# Shaping a minibinder for ribosomal RNA large subunit methyltransferase H

The binder covers a stretch of helices and neighboring loops on bacterial ribosomal RNA large subunit methyltransferase H. This surface mixes nonpolar side chains, charged groups and exposed backbone. All structures and binding effects here are computed, not measured.

Target sequence: MRLWVLAIGSKMPAWVEAGVAEYSARMPPQLRVEWRGLPLARRGRSGDPVRWRREEGERILAATPAGAERIALEVNGRNLDSEALAQRIDTWFHSGRDVALWVGGPDGLDPALQPDWRWSLSPLTLAHPVVRVVLAEQLYRAWSIQAGLPYHRGGEE

Starting binder, 92 residues: SLFRLPNLPLDERVLEAIFQFAIEAIAYLESGDDDDDDDDEESAVYYREFLAQFDPDQIALLAALKRRAKENDDAALTAEQGREILALLQRQ

Structure prediction before any mutation:
């Protein structure tokens, strides 16, 4: 199976790409993470966030594999602790169904999109480049819990 | 208390990423060239979004952190500064 991260923003700093790659490379072949950056809608002279979200949402939907579980990353989604995310990772590991994670642009995801459920990585609004590194780390941490690896305690107490 | 990230310990590389992004956002602000509408617009949108969360005193703090980082290459200090920025965001 593949875990597709479909994120608005096609040009990221090298440190973002390096951080994402480091965690994603540690994922097992059964949970292969595929990162796909999609262009932002142009924010030129028009100040219309409704149009920008719609254009970006159309790009996300077009990139979503058929039959994949659709998960929207949104501040108001479900909060998952490490164990709950690890249970999700275990389900994905054994199901073989593709998963598509939707990461919106600066104005959020188009509300007309129909995910299967919504996930909140943080109740705070994080800058989208930082969100990518956090997401990559959280996916690996959840895998490390399921695999019994020492990483899941992740640093100091 | 609305924040669940303390239940998920943050790796030092995540803290470093937060700091690095803040440094780049401040460099964007200090450049003073904000009227270009080109392919770099994506980064500018994210920098403006990030900076809008802070008042002027907090912006001055971030600028001071940037100056310290320019004079210092200690990775442990970078993670500590990332933790400081996260604490500012949590007070919002």
């Amino acid at each position: 199976m593949r875990l597709w991260v479909l994120a608005i923003g096609s040009k990221m700093p090298a440190w973002v790409e390096a951080g994402v790659a480091e965690y994603s490379a540690r994922m097992p072949p059964q949970l292969r993470v595929e990162w796909r950056g999609l262009p932002l809608a142009r924010r030129g002279r028009s100040g219309d966030p409704v149009r920008w979200r719609r254009e970006e949402g159309e790009r996300i939907l077009a990139a979503t594999p058929a039959g994949a579980e659709r998960i929207a990353l949104e501040v108001n989604g479900r909060n998952l602790d490490s164990e709950a995310l690890a249970q999700r990772i275990d389900t994905w590991f054994h199901s073989g169904r593709d998963v598509a994670l939707w990461v919106g642009g600066p104005d959020g995801l188009d509300p007309a999109l129909q995910p299967d459920w919504r996930w909140s990585l943080s109740p705070l609004t994080l800058a989208h480049p930082v969100v990518r590194v956090v997401l990559a780390e959280q996916l690996y941490r959840a895998w490390s819990i399921q695999a019994g690896l020492p990483y899941h305690r992740g640093g100091e107490e | 208390s609305l924040f669940r990230l303390p239940n998920l310990p943050l790796d030092e590389r995540v803290l470093e990423a937060i700091f690095q992004f803040a440094i780049e956002a401040i460099a964007y602000l200090e450049s003073g060239d904000d009227d270009d509408d080109d392919d770099d617009e994506e980064s500018a949108v994210y920098y403006r979004e990030f900076l809008a969360q802070f008042d002027p005193d907090q912006i001055a703090l971030l600028a001071a952190l940037k100056r310290r980082a320019k004079e210092n290459d200690d990775a442990a200090l970078t993670a500590e500064q990332g933790r400081e920025i996260l604490a500012l965001l949590q007070r919002q």

Each round mutates the reference, meaning the best design so far, and is compared with it.

## Round 1

What does R13->Y do in the binder's first helix?

Prediction: Computed binding stays about level. Arginine forms a salt bridge with target E22 but sits near the like-charged R26. Tyrosine instead hydrogen-bonds to the backbone of target W15 and G19 and rests against G19, Y23 and V133. The gains and losses appear to cancel, and the reference keeps R13.

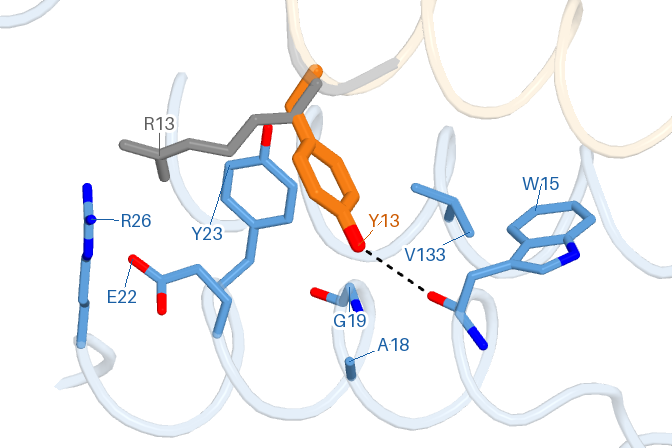
R13->Y near target G19, E22 and Y23, with the old side chain gray, the new one orange and target residues blue. Here and below, any dashes link polar atoms that lie close in one sampled model; the description keeps to bonds found in a majority of the models.

## Round 2

How does F21->M, farther along that helix, affect binding?

Prediction: Predicted affinity increases. Both side chains lie against target W15, A127, P129 and V130, so the contacts alone do not explain the gain. Flexible methionine may fit this nonpolar patch more comfortably than a rigid ring. M21 enters the reference.

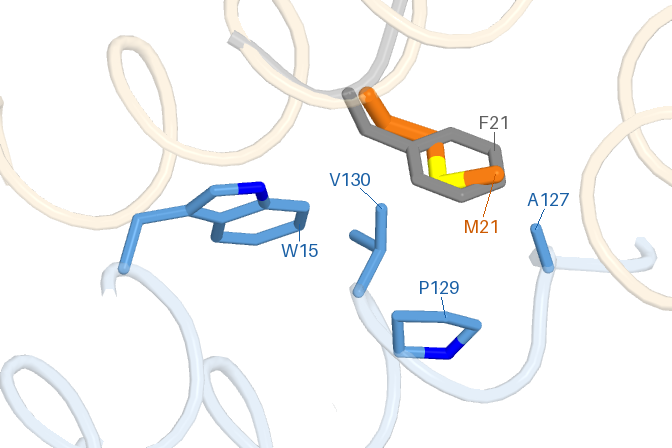
F21->M beside target W15, A127, P129 and V130.

## Round 3

What follows from P9->A + Q20->M + M21->E + E24->Q?

Prediction: Predicted binding is far weaker, and no reliable bound arrangement emerges. In the reference, binder loop residue P9 touches target E156, while Q20, M21 and E24 gather around target W15, with E24 hydrogen-bonding to it. Placing a charge in M21's nonpolar site is a plausible cause, though it is not tested alone. The mutations are dropped.

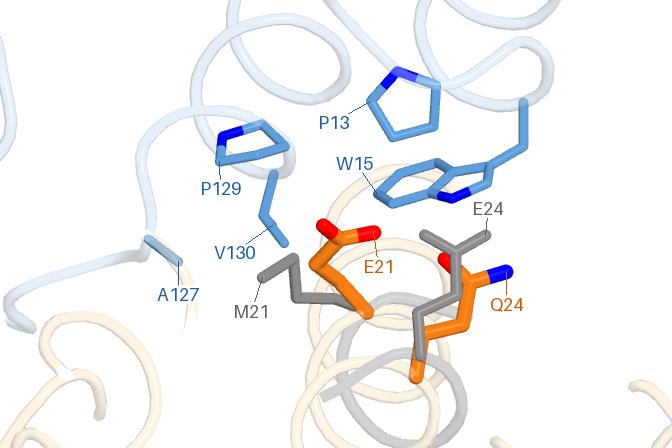
M21->E and E24->Q overlaid on the earlier pose, near target W15, P129 and V130.

## Round 4

How does the binder fare with R13->I + S43->Q + E49->Q + Q81->L?

Prediction: It is a better predicted binder. I13 still rests on target E22 and Y23, without the salt bridge. In the second helix, Q43 reaches target P13, which serine did not, and Q49 hydrogen-bonds to the backbone of target P106, where glutamate used that of H128. L81, in the fourth helix, makes no lasting contact.

The binder shifts, bringing its Y46 against target G105 and taking its F3 off target L124. No single mutation can be credited, and all four are carried forward.

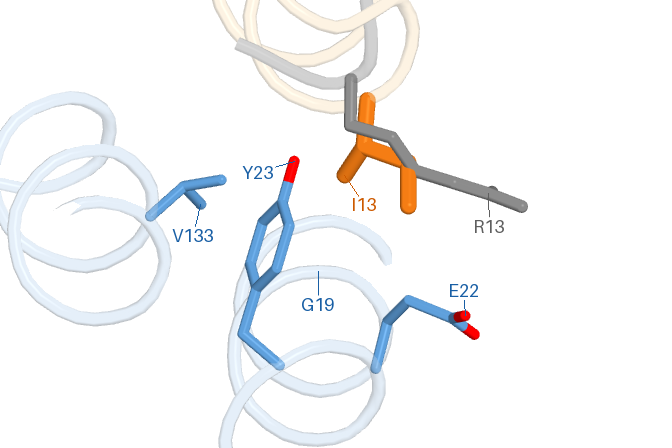
R13->I beside target G19, E22, Y23 and V133.

## Round 5

What is the effect of L2->R + F3->K + D11->R + T78->S?

Prediction: Predicted affinity is essentially unchanged. Binder positions 2 and 3, in the opening loop, and 78, in the fourth helix, have no stable target contact before or after. The pose moves and R11 loses aspartate's hydrogen bond to target Y23, apparently at little net cost in this design. The reference stands.

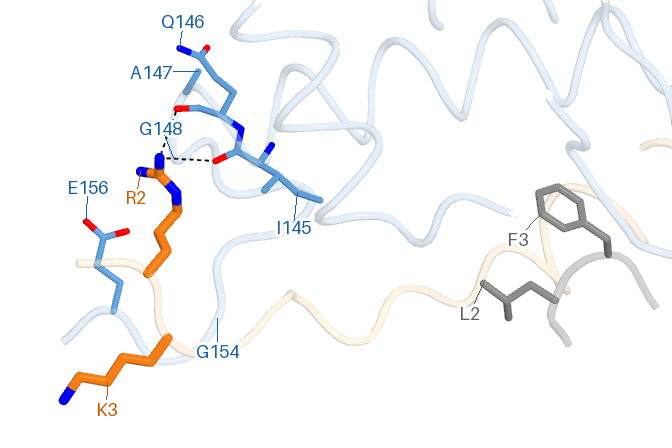
L2->R and F3->K, with the old binder overlaid on the new pose, near target Q146, A147 and E156.

## Round 6

What happens with L2->V + D11->P + Y46->F + F50->L?

Prediction: Computed binding goes down sharply, leaving no trustworthy pose. In the reference, Y46 of the second helix nestles among target M12, L40, G105, P106, H128 and P129, hydrogen-bonding to H128 and the I8 backbone. Phenylalanine lacks its hydroxyl, which may matter. However, the set also replaces D11, bonded to target Y23, and F50, which covers target A127. L2 has no regular partner. Nothing is kept.

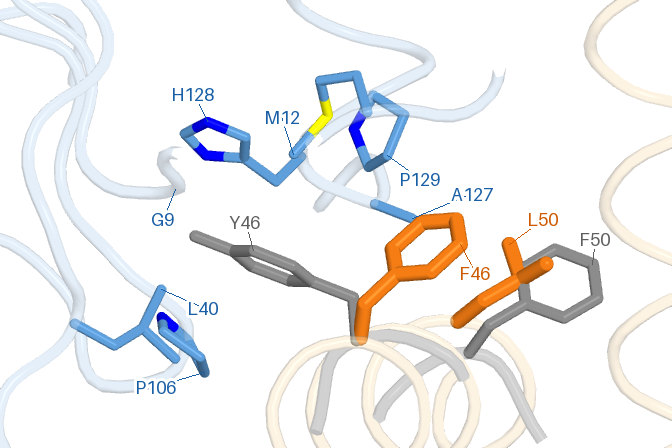
Y46->F and F50->L near target M12, P106, A127 and H128.

## Round 7

Where does V14->I + Q43->N + Y46->L + Q90->I lead?

Prediction: The set is computed to be strongly unfavorable and is discarded. L46 retains target P106, H128 and P129 but loses tyrosine's hydrogen bonds and other neighbors, suggesting an underfilled site. N43 leaves target P13 and only grazes K11, and I90, in the fourth helix, loosens contact with target L124. I14 keeps valine's partners, target V134 and E137. A salt bridge gained between binder D39 and target K11 does not compensate.

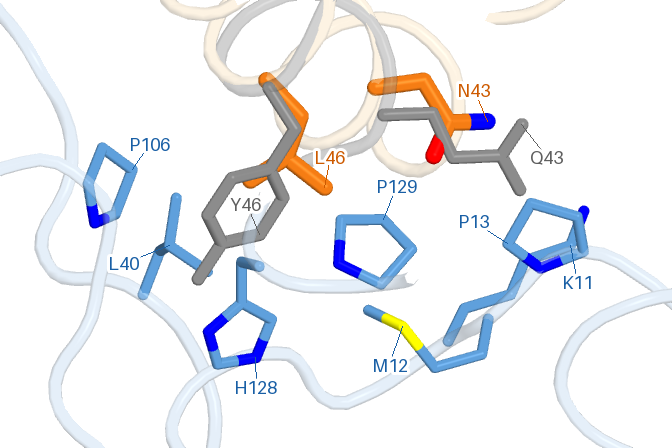
Y46->L and Q43->N near target K11, M12, P13 and P106.

## Round 8

What comes of L8->S + P9->F + D37->P + Q53->L?

Prediction: Predicted binding is stronger. Loop positions 8 and 9 make no steady contact in the reference. Now S8 hydrogen-bonds to target E137 and Q138, while F9 settles against target S122, L124, L126 and V134, a largely nonpolar patch suited to a ring. L53, in the second helix, rests on target T125, which glutamine only brushed. Loop position 37 remains unengaged.

As the pose adjusts, binder Q49 gains a bond to the target H128 backbone and binder M21 leaves target A127. The newly engaged loop probably helps, but its share is not isolated. All four mutations join the reference.

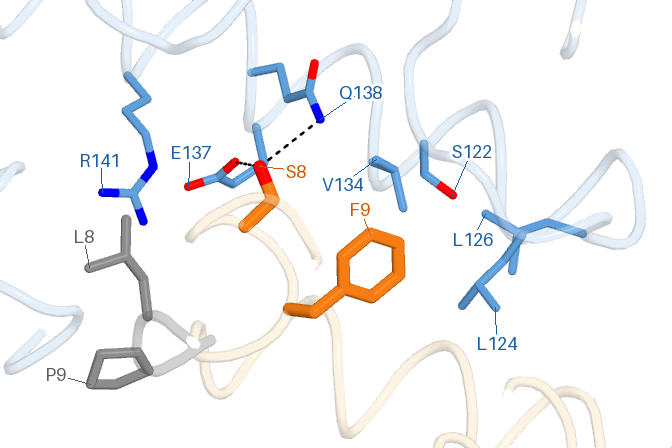
L8->S and P9->F, with the old binder overlaid on the new pose, near target L124, L126, E137 and Q138.

## Round 9

What does D11->A do, just ahead of the first helix?

Prediction: Predicted affinity decreases, so D11 stays. Aspartate hydrogen-bonds to target Y23 and Y151 despite the like-charged E137 nearby, whereas alanine holds no contact. Binder V14 gains target V134, but binder L5, S8 and F9 lose target L124, Q138 and S122, respectively. D11 seems to steady the remodelled loop. In round 5 it bonded only to Y23, which may explain why replacement was tolerated then.

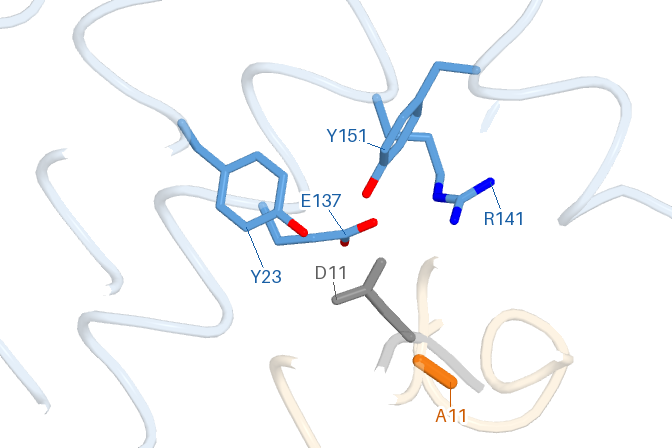
D11->A near target Y23, E137 and Y151.

## Round 10

How does I18->F + E42->D + Q43->L + Y46->T compare?

Prediction: This is a much poorer predicted binder and is set aside. E42, in the second helix, hydrogen-bonds to target S10 and the backbone of S10, K11 and L40. The shorter aspartate merely touches L40, and T46 keeps only target P129. F18 meets target L126 and V130, where isoleucine skimmed V130, and L43 firms up contact with target P13, but the binder shifts. Shortening two well-connected side chains likely outweighs those gains.

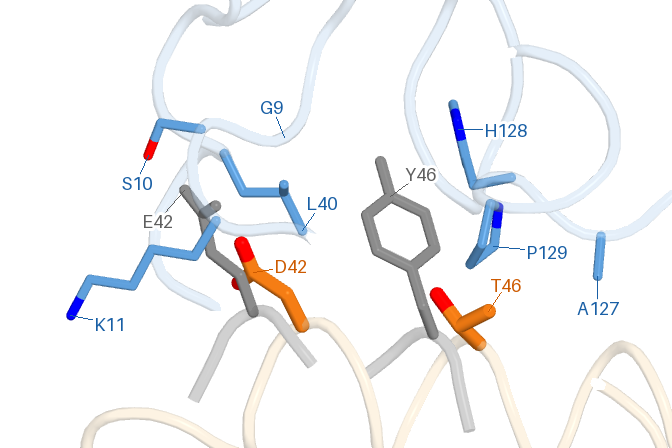
Y46->T and E42->D near target S10, K11, L40 and P129.

## Round 11

What results from F3->R + E12->V + Q20->E + Q49->L?

Prediction: Computed binding goes down steeply, with no dependable placement on the target. Binder F3 and E12 have no steady contacts to lose, while Q20 leans on target W15. Q49 hydrogen-bonds to the backbone of target P106 and H128, which leucine's side chain cannot do. That loss is a reasonable suspect, as is the new charge beside W15. The reference is retained.

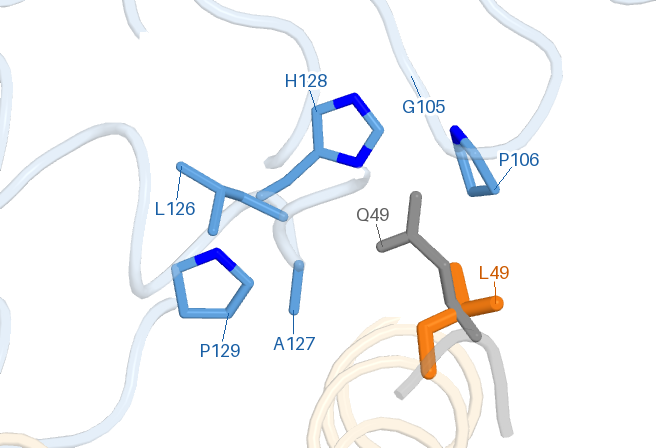
Q49->L near target P106, A127 and H128.

## Round 12

What is the effect of D11->R + I18->F + M21->F + Q92->N?

Prediction: Predicted binding is much weaker, and none is adopted. R11 gives up the bonds to target Y23 and Y151. F18 presses on target V130, while F21 trades V130 for A127. Terminal position 92 stays unengaged. The binder moves, pulling its L5 off target L124 and its F9 off target S122 and L126. Losing D11 and M21 plausibly contributes, given rounds 9 and 2.

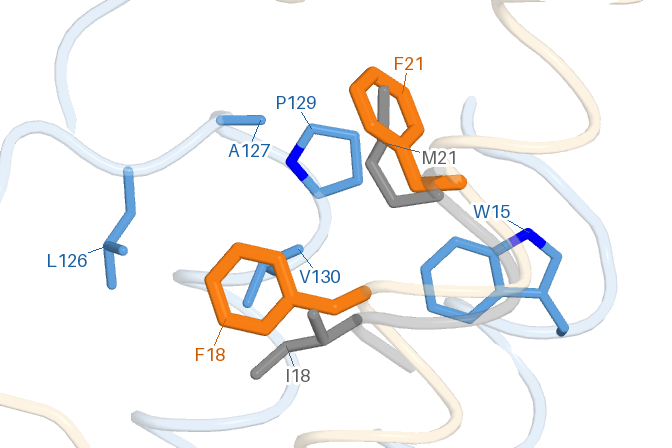
M21->F and I18->F near target W15, A127 and V130.

## Round 13

What happens with E24->K + D40->Q + Y46->F + Q49->L?

Prediction: Predicted affinity decreases greatly, and the complex cannot be modelled with confidence. The set replaces three hydrogen-bonding residues: E24 bonds to target W15, Y46 to the target I8 backbone, and Q49 to that of P106 and H128. Loop residue D40 only brushes target K11. The lost polar groups may be responsible, but their effects cannot be separated. The variant is dropped.

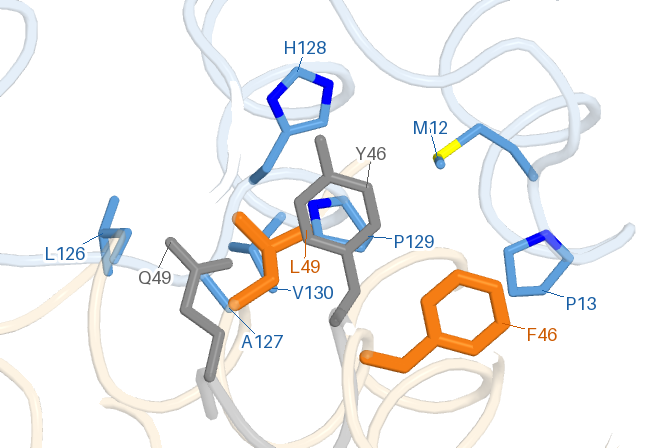
Y46->F and Q49->L overlaid on the earlier pose, near target M12, A127, H128 and P129.

## Round 14

How does the binder respond to P6->N + Q43->F + Y46->M + Q90->G?

Prediction: The combination is computed to be highly unfavorable and is not kept. M46 holds target M12, H128 and P129 but loses L40, G105, P106 and the I8 backbone bond, a likely cost. F43 lies more firmly on target K11, M12 and P13, G90 nearly releases target L124, and loop position 6 stays marginal. In the shifted pose, binder F9 gains a backbone hydrogen bond with target R141 but leaves S122 and L126.

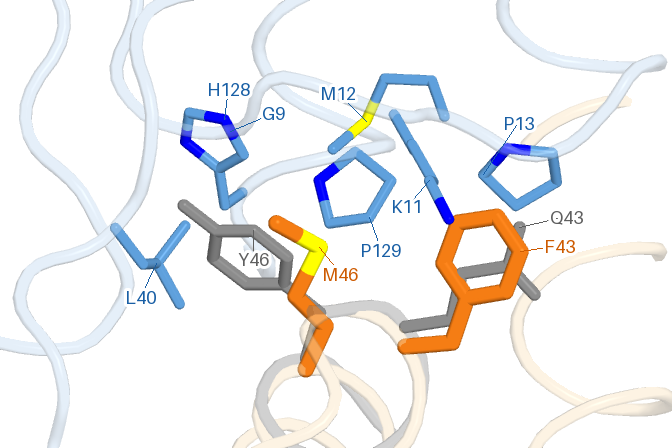
Y46->M and Q43->F near target K11, M12, P13 and H128.

## Round 15

What follows from A17->V + E42->L + Q49->D + L53->F?

Prediction: Computed binding goes far down, and no convincing pose is found. Leucine cannot reproduce E42's hydrogen bonds around target S10 and K11, and aspartate is shorter than Q49 and lacks its amide donor. Larger residues also replace A17, against target W15 and V133, and L53, against target T125. Lost bonds or crowding could each contribute. The reference is unchanged.

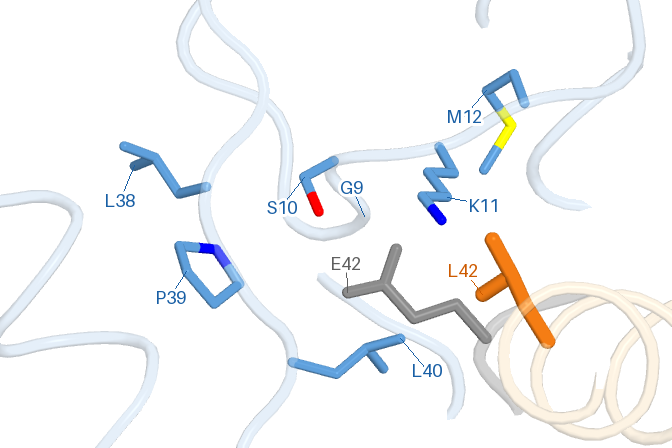
E42->L near target S10, K11 and L40.

## Round 16

Where does S8->R + A17->M + M21->L + D40->N lead?

Prediction: The result is a far poorer predicted binder and is discarded. R8 loses serine's bonds to target E137 and Q138 and scarcely reaches E157. M17 adds target V130, while L21 only skims methionine's patch, perhaps displaced by its larger neighbor. N40 engages target R42 and R43, but the pose changes and binder F9 loses target S122 and L126.

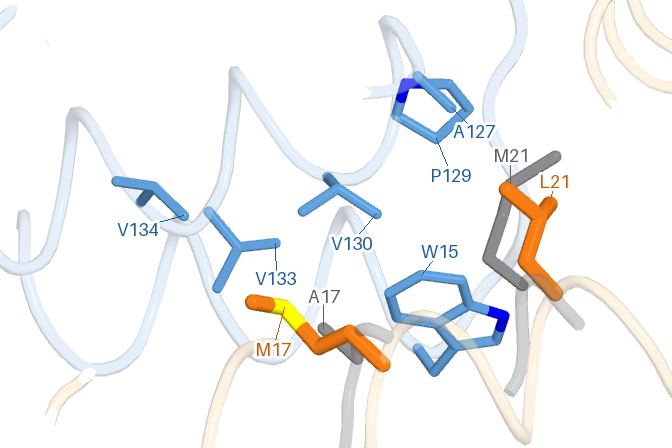
A17->M and M21->L near target W15, V130 and V133.

## What does this target want from a binder?

The best design comes from round 8 and includes the mutations of rounds 2 and 4. Its predicted binding is far stronger than the starting binder's, and its interface is modelled with confidence.

Final sequence: SLFRLPNSFLDEIVLEAIFQMAIEAIAYLESGDDDDPDDDEEQAVYYRQFLALFDPDQIALLAALKRRAKENDDAALTAELGREILALLQRQ

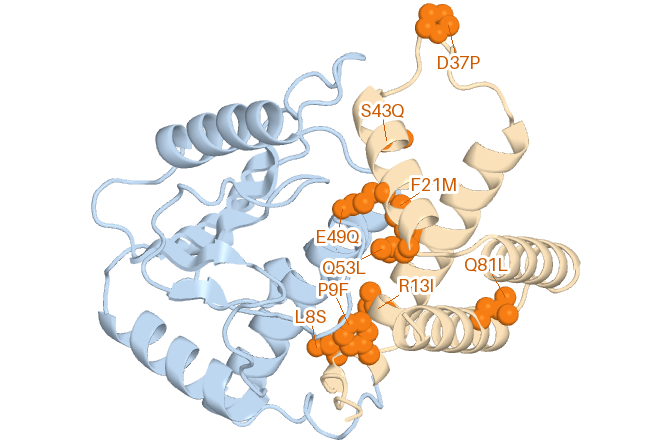
The final complex, with the target pale blue, the binder pale orange and side chains that differ from the start as orange spheres.

In the opening loop, the predictions favor small, polar S8 beside target E137 and Q138, aromatic F9 on the L124, L126 and V134 patch, and D11 bonding to target Y23 and Y151. In the first helix, they favor methionine over phenylalanine at 21, alongside small A17 and hydrogen-bonding E24 around target W15. Position 13 needs no salt bridge.

In the second helix, they favor side chains that hydrogen-bond to target backbone: E42, Q49 and Y46, whose ring also contacts many neighbors. Nonpolar F50 and L53 cover target A127 and T125.

The predictions argue against shortening the side chains at 42, 46 and 49 or removing their polar groups, putting a charge at 21, and replacing D11 once the loop is engaged. Of the improvements and losses, only F21->M and D11->A come from single mutations, so the other preferences are inferred from combined changes.